# Design review: a minibinder against a bacterial DUF4402 domain-containing protein

Target sequence: MLSFFAVVLSGLLWWAGTPARAAFAPTVALIPVSGIVTGQPESVKFSGQAQVSSELVLDTSKFNLPPAVILTFDLSGVSGTGSSSGAKYVAGGNGTNVYRRLVSADTVEITFPFTRGTTMSVSSAGLSSVRSGVVTFALSFDTNTGAITSGTANIAGPAFPY

Starting minibinder sequence: DEEEKKKYIEFLEELEEKLYEGYKEFSEIRKEVMKFLKKYFSENPEEDREVKKYEDEFFSIEFKFYLIYKKLEDLIEFIENQ

Folding the sequences together gives this model.
Amino acid sequence: MLSFFAVVLSGLLWWAGTPARAAFAPTVALIPVSGIVTGQPESVKFSGQAQVSSELVLDTSKFNLPPAVILTFDLSGVSGTGSSSGAKYVAGGNGTNVYRRLVSADTVEITFPFTRGTTMSVSSAGLSSVRSGVVTFALSFDTNTGAITSGTANIAGPAFPY
Amino acid sequence: DEEEKKKYIEFLEELEEKLYEGYKEFSEIRKEVMKFLKKYFSENPEEDREVKKYEDEFFSIEFKFYLIYKKLEDLIEFIENQ
Repeated sequence: MLSFFAVVLSGLLWWAGTPARAAFAPTVALIPVSGIVTGQPESVKFSGQAQVSSELVLDTSKFNLPPAVILTFDLSGVSGTGSSSGAKYVAGGNGTNVYRRLVSADTVEITFPFTRGTTMSVSSAGLSSVRSGVVTFALSFDTNTGAITSGTANIAGPAFPY
Repeated sequence: DEEEKKKYIEFLEELEEKLYEGYKEFSEIRKEVMKFLKKYFSENPEEDREVKKYEDEFFSIEFKFYLIYKKLEDLIEFIENQ
């Protein structure tokens, strides 16, 4: 039964702006990113900023799980330049979610596609011109709030460059 | 009607129970695998990094069980409020 009592309790929590709810709102960090993906047809030097959001999840006791964060990565602020051609490259794969235990420091690897041009290439042949890179994030967290307090990010090629 | 609504909710609650049993089985397997990995790789720092990767991946899987459970709870609440 959705009672008047339940509605009033929800309103009180909302009105108070309870620190728990405010502390659990997603937080966003801009993490500078740099690095080079070597390979054919040319090496690509990436730079820019990644947007990383962190959402603290505390309601895990039913499953006997520790506090966790949902990390969401957005690489739209990252672009590349071809070392031979000077051509622009764009990164894709935005919106990747990663689920981690909340710890003070964590390292997360994200594989991302990239293509030459100003937008992700779309063709009937599919992904024949799309290459891959790996960004490695080293992130620090406030273990009380899940907020990202600092971070670095480096881009390199995958272990198998084909 | 209210009878069909009750039947839908009971079905979803049975799915929640099966989900939780699946989670418990996975959690026991994860514990055994992690115990084995820690013993097998106990003295190598590079292998400690690999062990951590397995632990992180298993945690991600366990957390997905919880997320599915939360979605089932949301669906039940939606049906109750129809």

The site on this DUF4402 domain-containing protein had two main parts: a strand carrying Tyr99, Arg100 and Arg101, and a stretch from Val57 to Ala68 with Phe63 on a short helix. The 82-residue binder laid its second helix across both, while its first helix also reached the target's Phe63. Every statement about binding here rests on a prediction of the interface, so structures and outcomes alike were computed, not measured.

Each step edited the template, meaning the best design so far, and its edits were kept only if computed binding went up.

## The backbone of target Tyr99

Step 1 made Ser60→Asn and Lys70→Arg, and computed binding went up. The serine had only rested against target Tyr99, whereas the longer asparagine also hydrogen-bonded to its backbone. Arg70 gave up the lysine's salt bridge to target Asp59, and the binder shifted, bringing more of its first helix against target Phe63 and Leu65. The hydrogen bond was a plausible source of the gain, though neither edit was tested alone. Both entered the template.

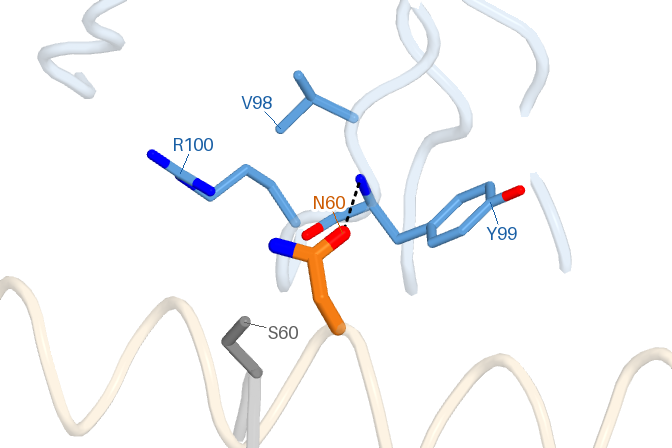
Ser60→Asn beside target Val98, Tyr99 and Arg100, with the old side chain in gray, the new one in orange and target residues in blue. These views use one predicted model apiece and draw its polar contacts as dashes; some don't hold up in repeat predictions, and the text doesn't count them.

With Glu17→Asp and Asn60→Ser in step 2, computed binding went down. The serine lost the backbone hydrogen bond and only grazed target Tyr99, while the shorter Asp17 lost a salt bridge to target Lys62. This supported a role for the asparagine, although both losses may have mattered.

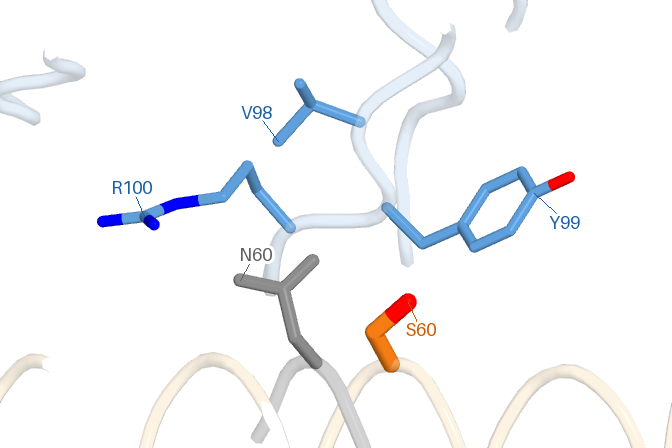
Asn60→Ser beside target Val98, Tyr99 and Arg100.

## The hydrophobic centre and its rim

Step 3 paired Lys52→Arg with Phe63→Trp, which lowered computed binding. The binder's Phe63 had sat among target Val57, Leu65, Ala68, Ile70 and Tyr99. Tryptophan left Ile70 and reached target Leu58 and Asp59, and its bulk may have caused the shift that took binder Lys64 off target Tyr99. Position 52 also lost its salt bridge to target Asp106.

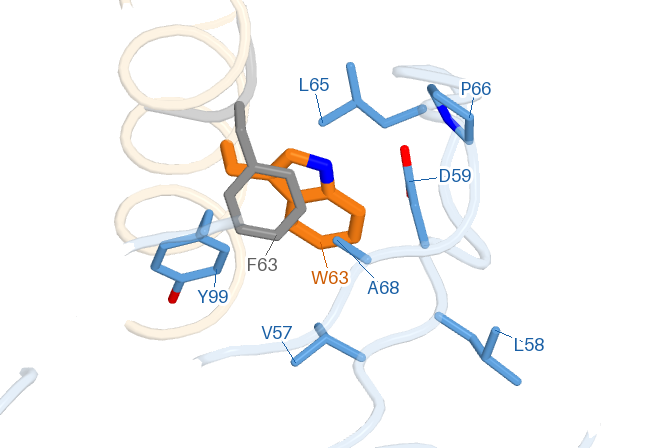
Binder Phe63→Trp among target Val57, Leu58, Asp59, Leu65, Ala68 and Tyr99.

Step 4 combined Lys5→Ala, Leu19→Met, Phe59→Met and Phe78→Tyr. Computed binding fell sharply, and the binder could no longer be placed reliably. Of the four original residues, Phe59 had been the most engaged, touching target Pro66, Ala68, Tyr99, Arg100 and Arg101. A flexible methionine may have been a poor substitute for that flat ring, but binder Leu19 and Phe78 had made contacts too.

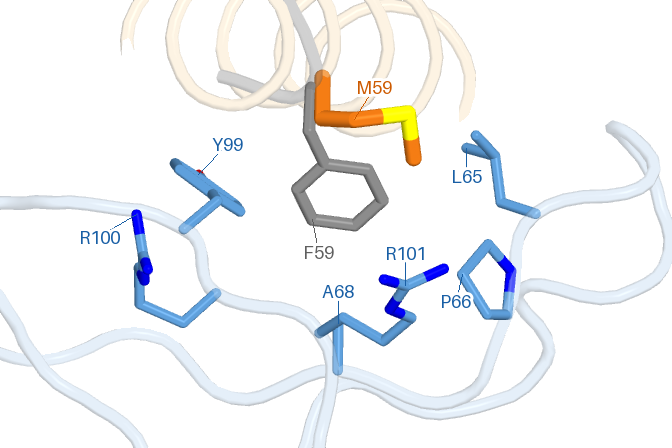
Phe59→Met with target Pro66, Ala68, Tyr99, Arg100 and Arg101.

After Glu55→Asp, Glu62→Met and Lys64→Gln in step 5, computed binding went far down. Two changes looked favorable locally: Asp55 formed a salt bridge with target Arg101, and Met62 settled on target Leu65. Gln64, however, kept little of the lysine's contact with target Tyr99, and the binder moved. Lysine's long aliphatic stem can lie along an aromatic ring, so its loss was a reasonable suspect.

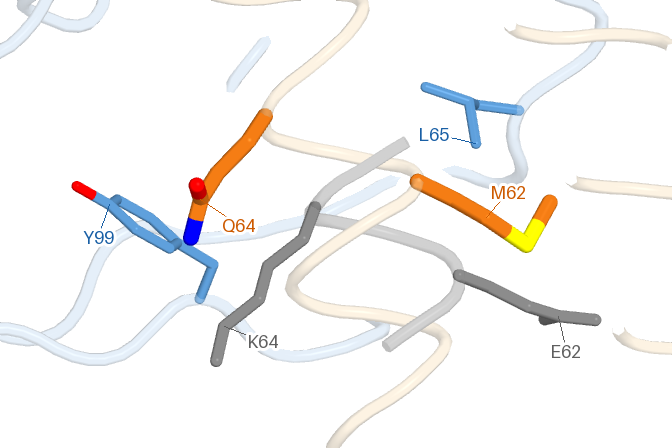
Lys64→Gln and Glu62→Met with target Tyr99 and Leu65.

Step 6 introduced Tyr23→Phe, Glu55→Asp and Phe63→Met, and computed binding rose. Phe23 stayed against target Phe63 and Leu65, and Asp55 paired with target Arg101, which the glutamate had only brushed. Met63 fitted among target Val57, Thr60, Ala68 and Tyr99, perhaps helped by its flexibility. Binder Tyr66 also gained a hydrogen bond to the backbone of target Leu58, and binder Asp74 a salt bridge to target Arg21. All three edits were carried forward, with their separate contributions unresolved.

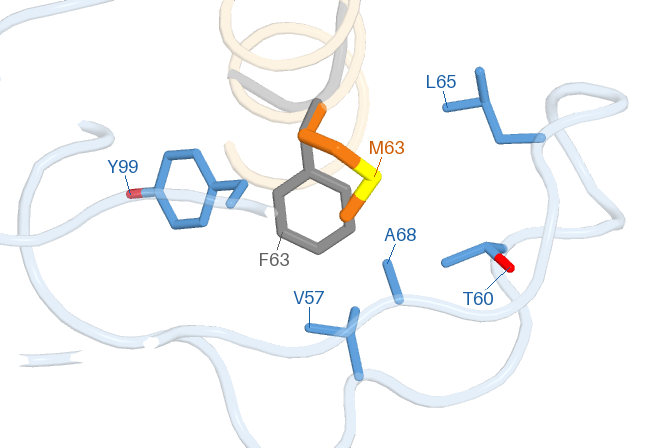
Binder Phe63→Met among target Val57, Thr60, Leu65, Ala68 and Tyr99, with the old binder overlaid on the new pose.

Ile29→Met, Phe59→Arg and Leu72→Ile, in step 7, sent computed binding steeply down. No dependable bound model emerged. Arginine probably suited position 59 badly, since it replaced a nonpolar ring with a positive charge beside target Arg100 and Arg101. Altering Leu72, which had touched target Trp15, may have contributed.

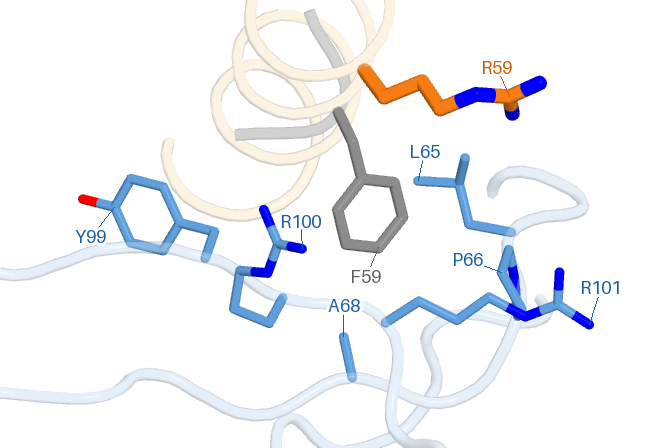
Phe59→Arg with target Pro66, Ala68, Tyr99, Arg100 and Arg101.

## The target's Val57 to Leu65 stretch

Step 8 tested Asp48→Lys and Tyr66→Leu, and computed binding declined. Tyr66 had lain across target Val57, Asp59, Thr60 and Phe63 while hydrogen-bonding to the backbone of Leu58 and Asp59. Leucine, shorter and lacking a hydroxyl, kept only Thr60 and Phe63 as the binder shifted. Position 48 made no lasting contact in either form, which pointed toward the leucine as the cause on this template.

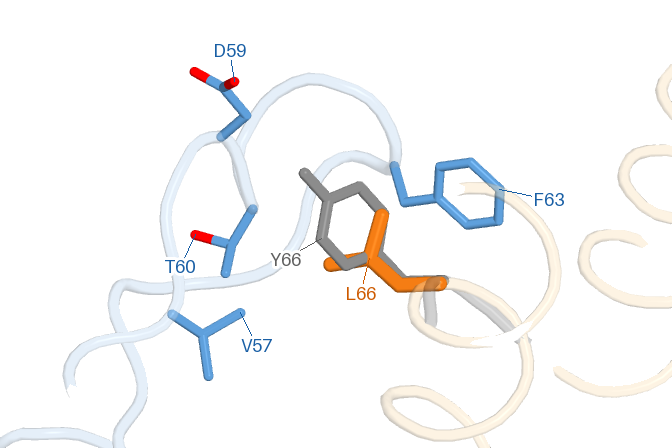
Tyr66→Leu against target Val57, Asp59, Thr60 and Phe63, with the old binder overlaid on the new pose.

Step 9 brought Glu62→Asp, Met63→Asn and Phe65→Ile, with a large drop in computed binding. Positions 62 and 65 kept much the same contacts, but Asn63 lost target Val57, Thr60 and Ala68, retaining only Tyr99. A short polar amide probably left this largely nonpolar patch underfilled.

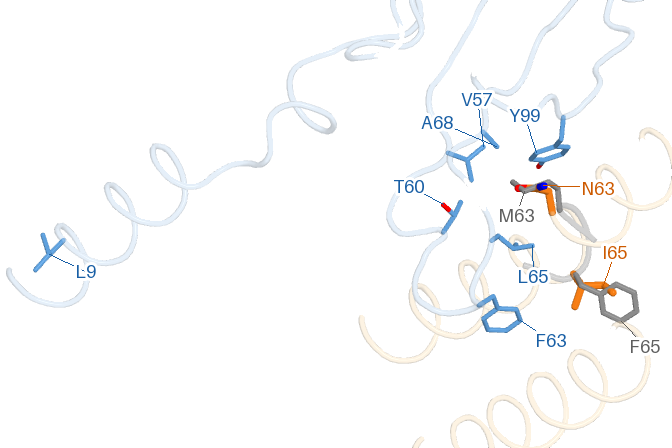
Met63→Asn and Phe65→Ile near target Val57, Thr60, Phe63, Ala68 and Tyr99.

In step 10 the edits were Leu19→Tyr, Met63→Lys, Phe65→Leu and Asp74→Asn, and computed binding plunged. The prediction gave no trustworthy placement from which to read new contacts. Burying a charge where Met63 had sat would probably be costly, and a neutral Asn74 could not keep the salt bridge to target Arg21.

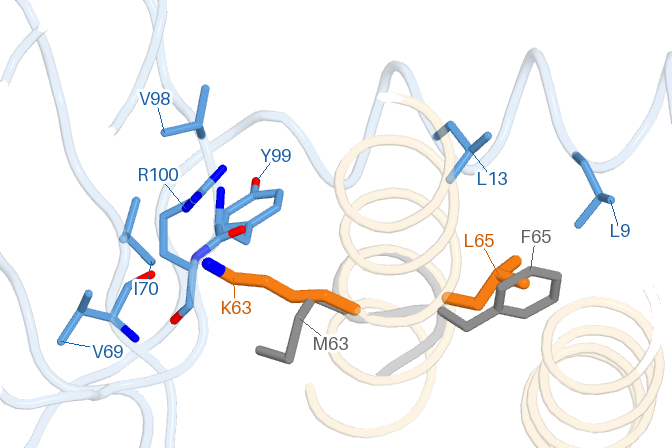
Met63→Lys and Phe65→Leu, with the variant overlaid on the earlier pose, near target Val69, Ile70, Val98 and Tyr99.

Step 11 made Leu19→Val, Glu62→Met, Leu67→Met and Glu80→Lys, which together raised computed binding. Met62 kept the contact with target Leu65, offering it a more hydrophobic partner than glutamate, and Met67 stayed on target Tyr99. Binder Asn60 additionally reached target Val98, while binder Asp74 lost its salt bridge. Positions 19 and 80 had no stable contact before or after. Better nonpolar packing was a possible explanation, and all four edits joined the template.

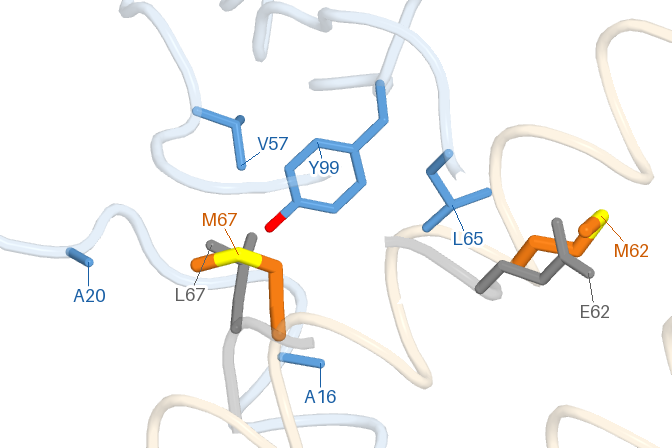
Leu67→Met and Glu62→Met near target Val57, Leu65 and Tyr99.

Glu16→Gln and Tyr66→Leu, in step 12, left computed binding about level, so the template stood. Position 16 lay outside the interface. Leu66 again lacked the backbone hydrogen bonds, but this time it touched target Leu65 as well as Thr60 and Phe63. That contact, or the different accompanying edits, might explain the contrast with step 8. The hydrogen bonds appeared dispensable here.

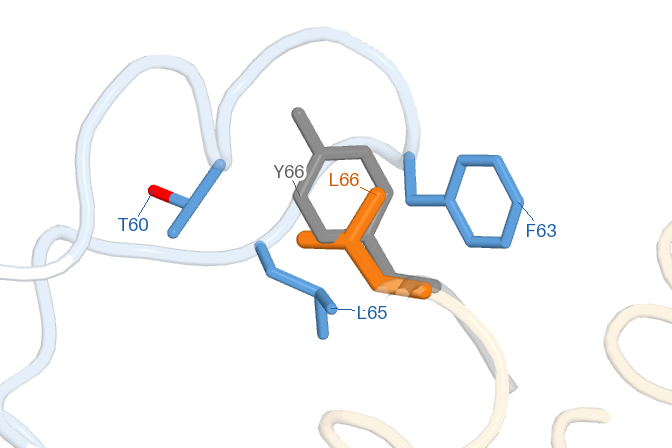
Tyr66→Leu against target Thr60, Phe63 and Leu65, with the old binder overlaid on the new pose.

## The binder's first helix and the rings of target Phe63 and Tyr99

Step 13 tried Glu16→Gln with Glu21→Asp, and computed binding was essentially unchanged. Neither position engaged the target steadily before or after, and neither edit was kept.

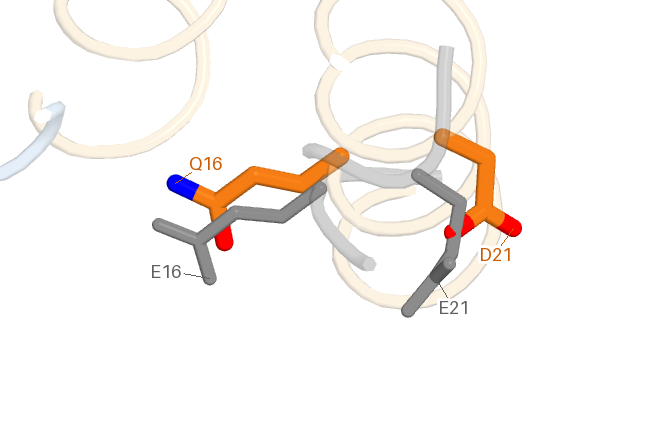
Glu16→Gln and Glu21→Asp, with no target residue near enough to draw.

With Phe11→Tyr, Phe23→Leu, Tyr66→Phe and Lys71→Arg in step 14, computed binding went down. Leu23 lost hold of target Phe63 and Leu65, Arg71 left target Trp15, and binder Met62 came off target Leu65. Phe66 preserved the tyrosine's packing without its hydrogen bonds. Because step 12 had shed those bonds at no evident cost, the lost packing elsewhere seemed the likelier cause.

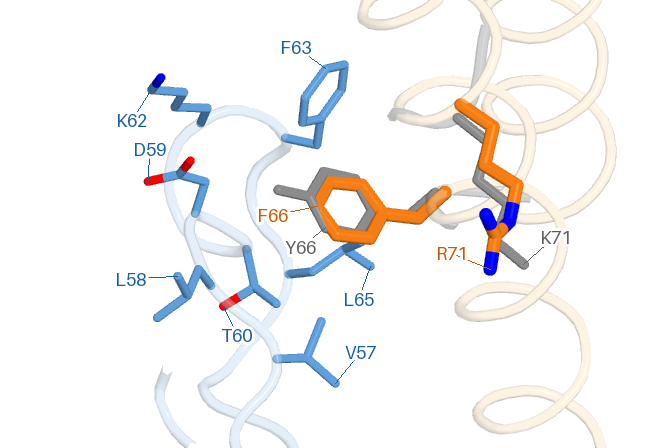
Tyr66→Phe and Lys71→Arg with target Val57, Leu58, Asp59, Thr60, Phe63 and Leu65.

Step 15 combined Phe11→Tyr, Leu15→Ile and Lys64→Ser, and computed binding dropped a long way. Ser64 merely skimmed target Ala16 and Tyr99, whereas lysine had rested on that tyrosine, an echo of step 5. The other two positions had no consistent target contact, although they could have affected the binder's own fold.

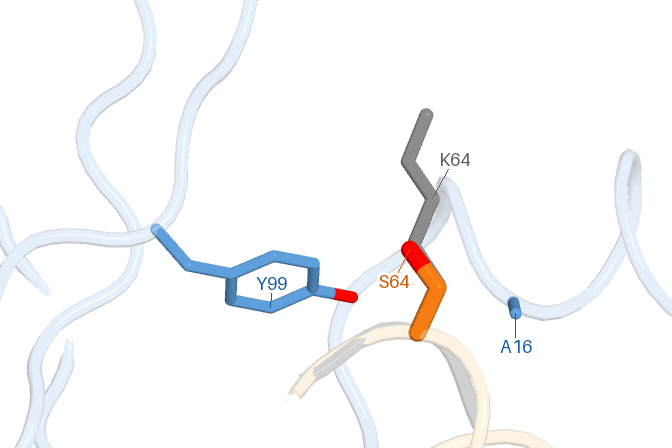
Lys64→Ser near target Ala16 and Tyr99.

Step 16 made Lys52→Gln, Phe59→Gln and Lys64→Phe. Computed binding went down heavily, leaving no credible bound arrangement. Any relief from removing the binder's positive charge near target Arg100 was apparently outweighed, perhaps by losing the ring at position 59, the lysine against target Tyr99, or both.

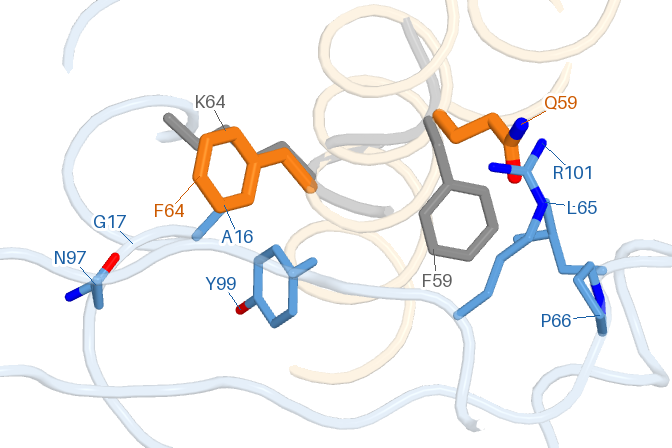
Phe59→Gln and Lys64→Phe, with the variant overlaid on the earlier pose, near target Pro66, Tyr99 and Arg101.

After Phe23→Tyr, Phe65→Tyr and Ile68→Ser in step 17, computed binding held roughly steady. Tyr23 kept the packing on target Phe63 and Leu65 and added a hydrogen bond to the backbone of that Phe63, without a net benefit for the set. Position 65 remained a glancing contact and position 68 stayed unengaged. The template was retained.

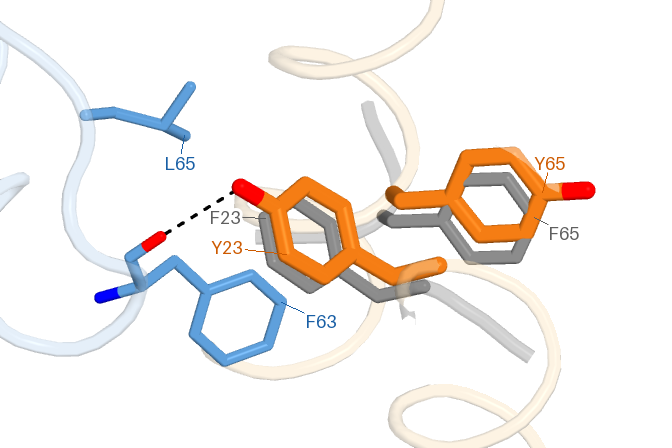
Phe23→Tyr and Phe65→Tyr beside target Phe63 and Leu65.

## The whole interface

The best design was the template from step 11, whose computed binding was far above that of the start. It carried Leu19→Val, Tyr23→Phe, Glu55→Asp, Ser60→Asn, Glu62→Met, Phe63→Met, Leu67→Met, Lys70→Arg and Glu80→Lys.

Final sequence: DEEEKKKYIEFLEELEEKVYEGFKEFSEIRKEVMKFLKKYFSENPEEDREVKKYDDEFFNIMMKFYMIYRKLEDLIEFIKNQ

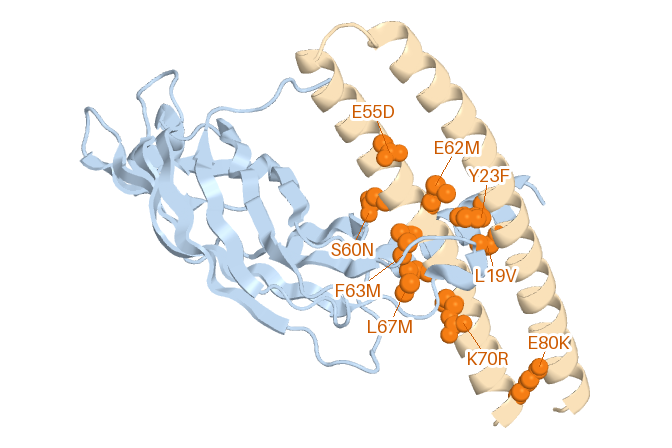
The final complex, with the target in pale blue, the binder in pale orange and side chains that differ from the start as orange spheres.

Since edits always came in groups, the preferences at single positions remained inferences. Along the target's strand, the predictions favored a binder with phenylalanine at 59, asparagine at 60 to reach the backbone of target Tyr99, and lysine at 64 to lie against that residue. Aspartates at 55 and 56 complemented the target's Arg100 and Arg101. In the centre, they favored a medium-sized nonpolar side chain at 63, with methionine there and at 62 and 67 in the best design. The target's Phe63 and Leu65 were best served by an aromatic ring at binder position 23 and by tyrosine at 66, where leucine was tolerated in only one of two settings.

The predictions argued most strongly against replacing binder Phe59 or Lys64, or placing a polar or charged residue at binder position 63, since every design that did so lost much computed binding. Tryptophan at 63 and leucine at 23 accompanied smaller declines.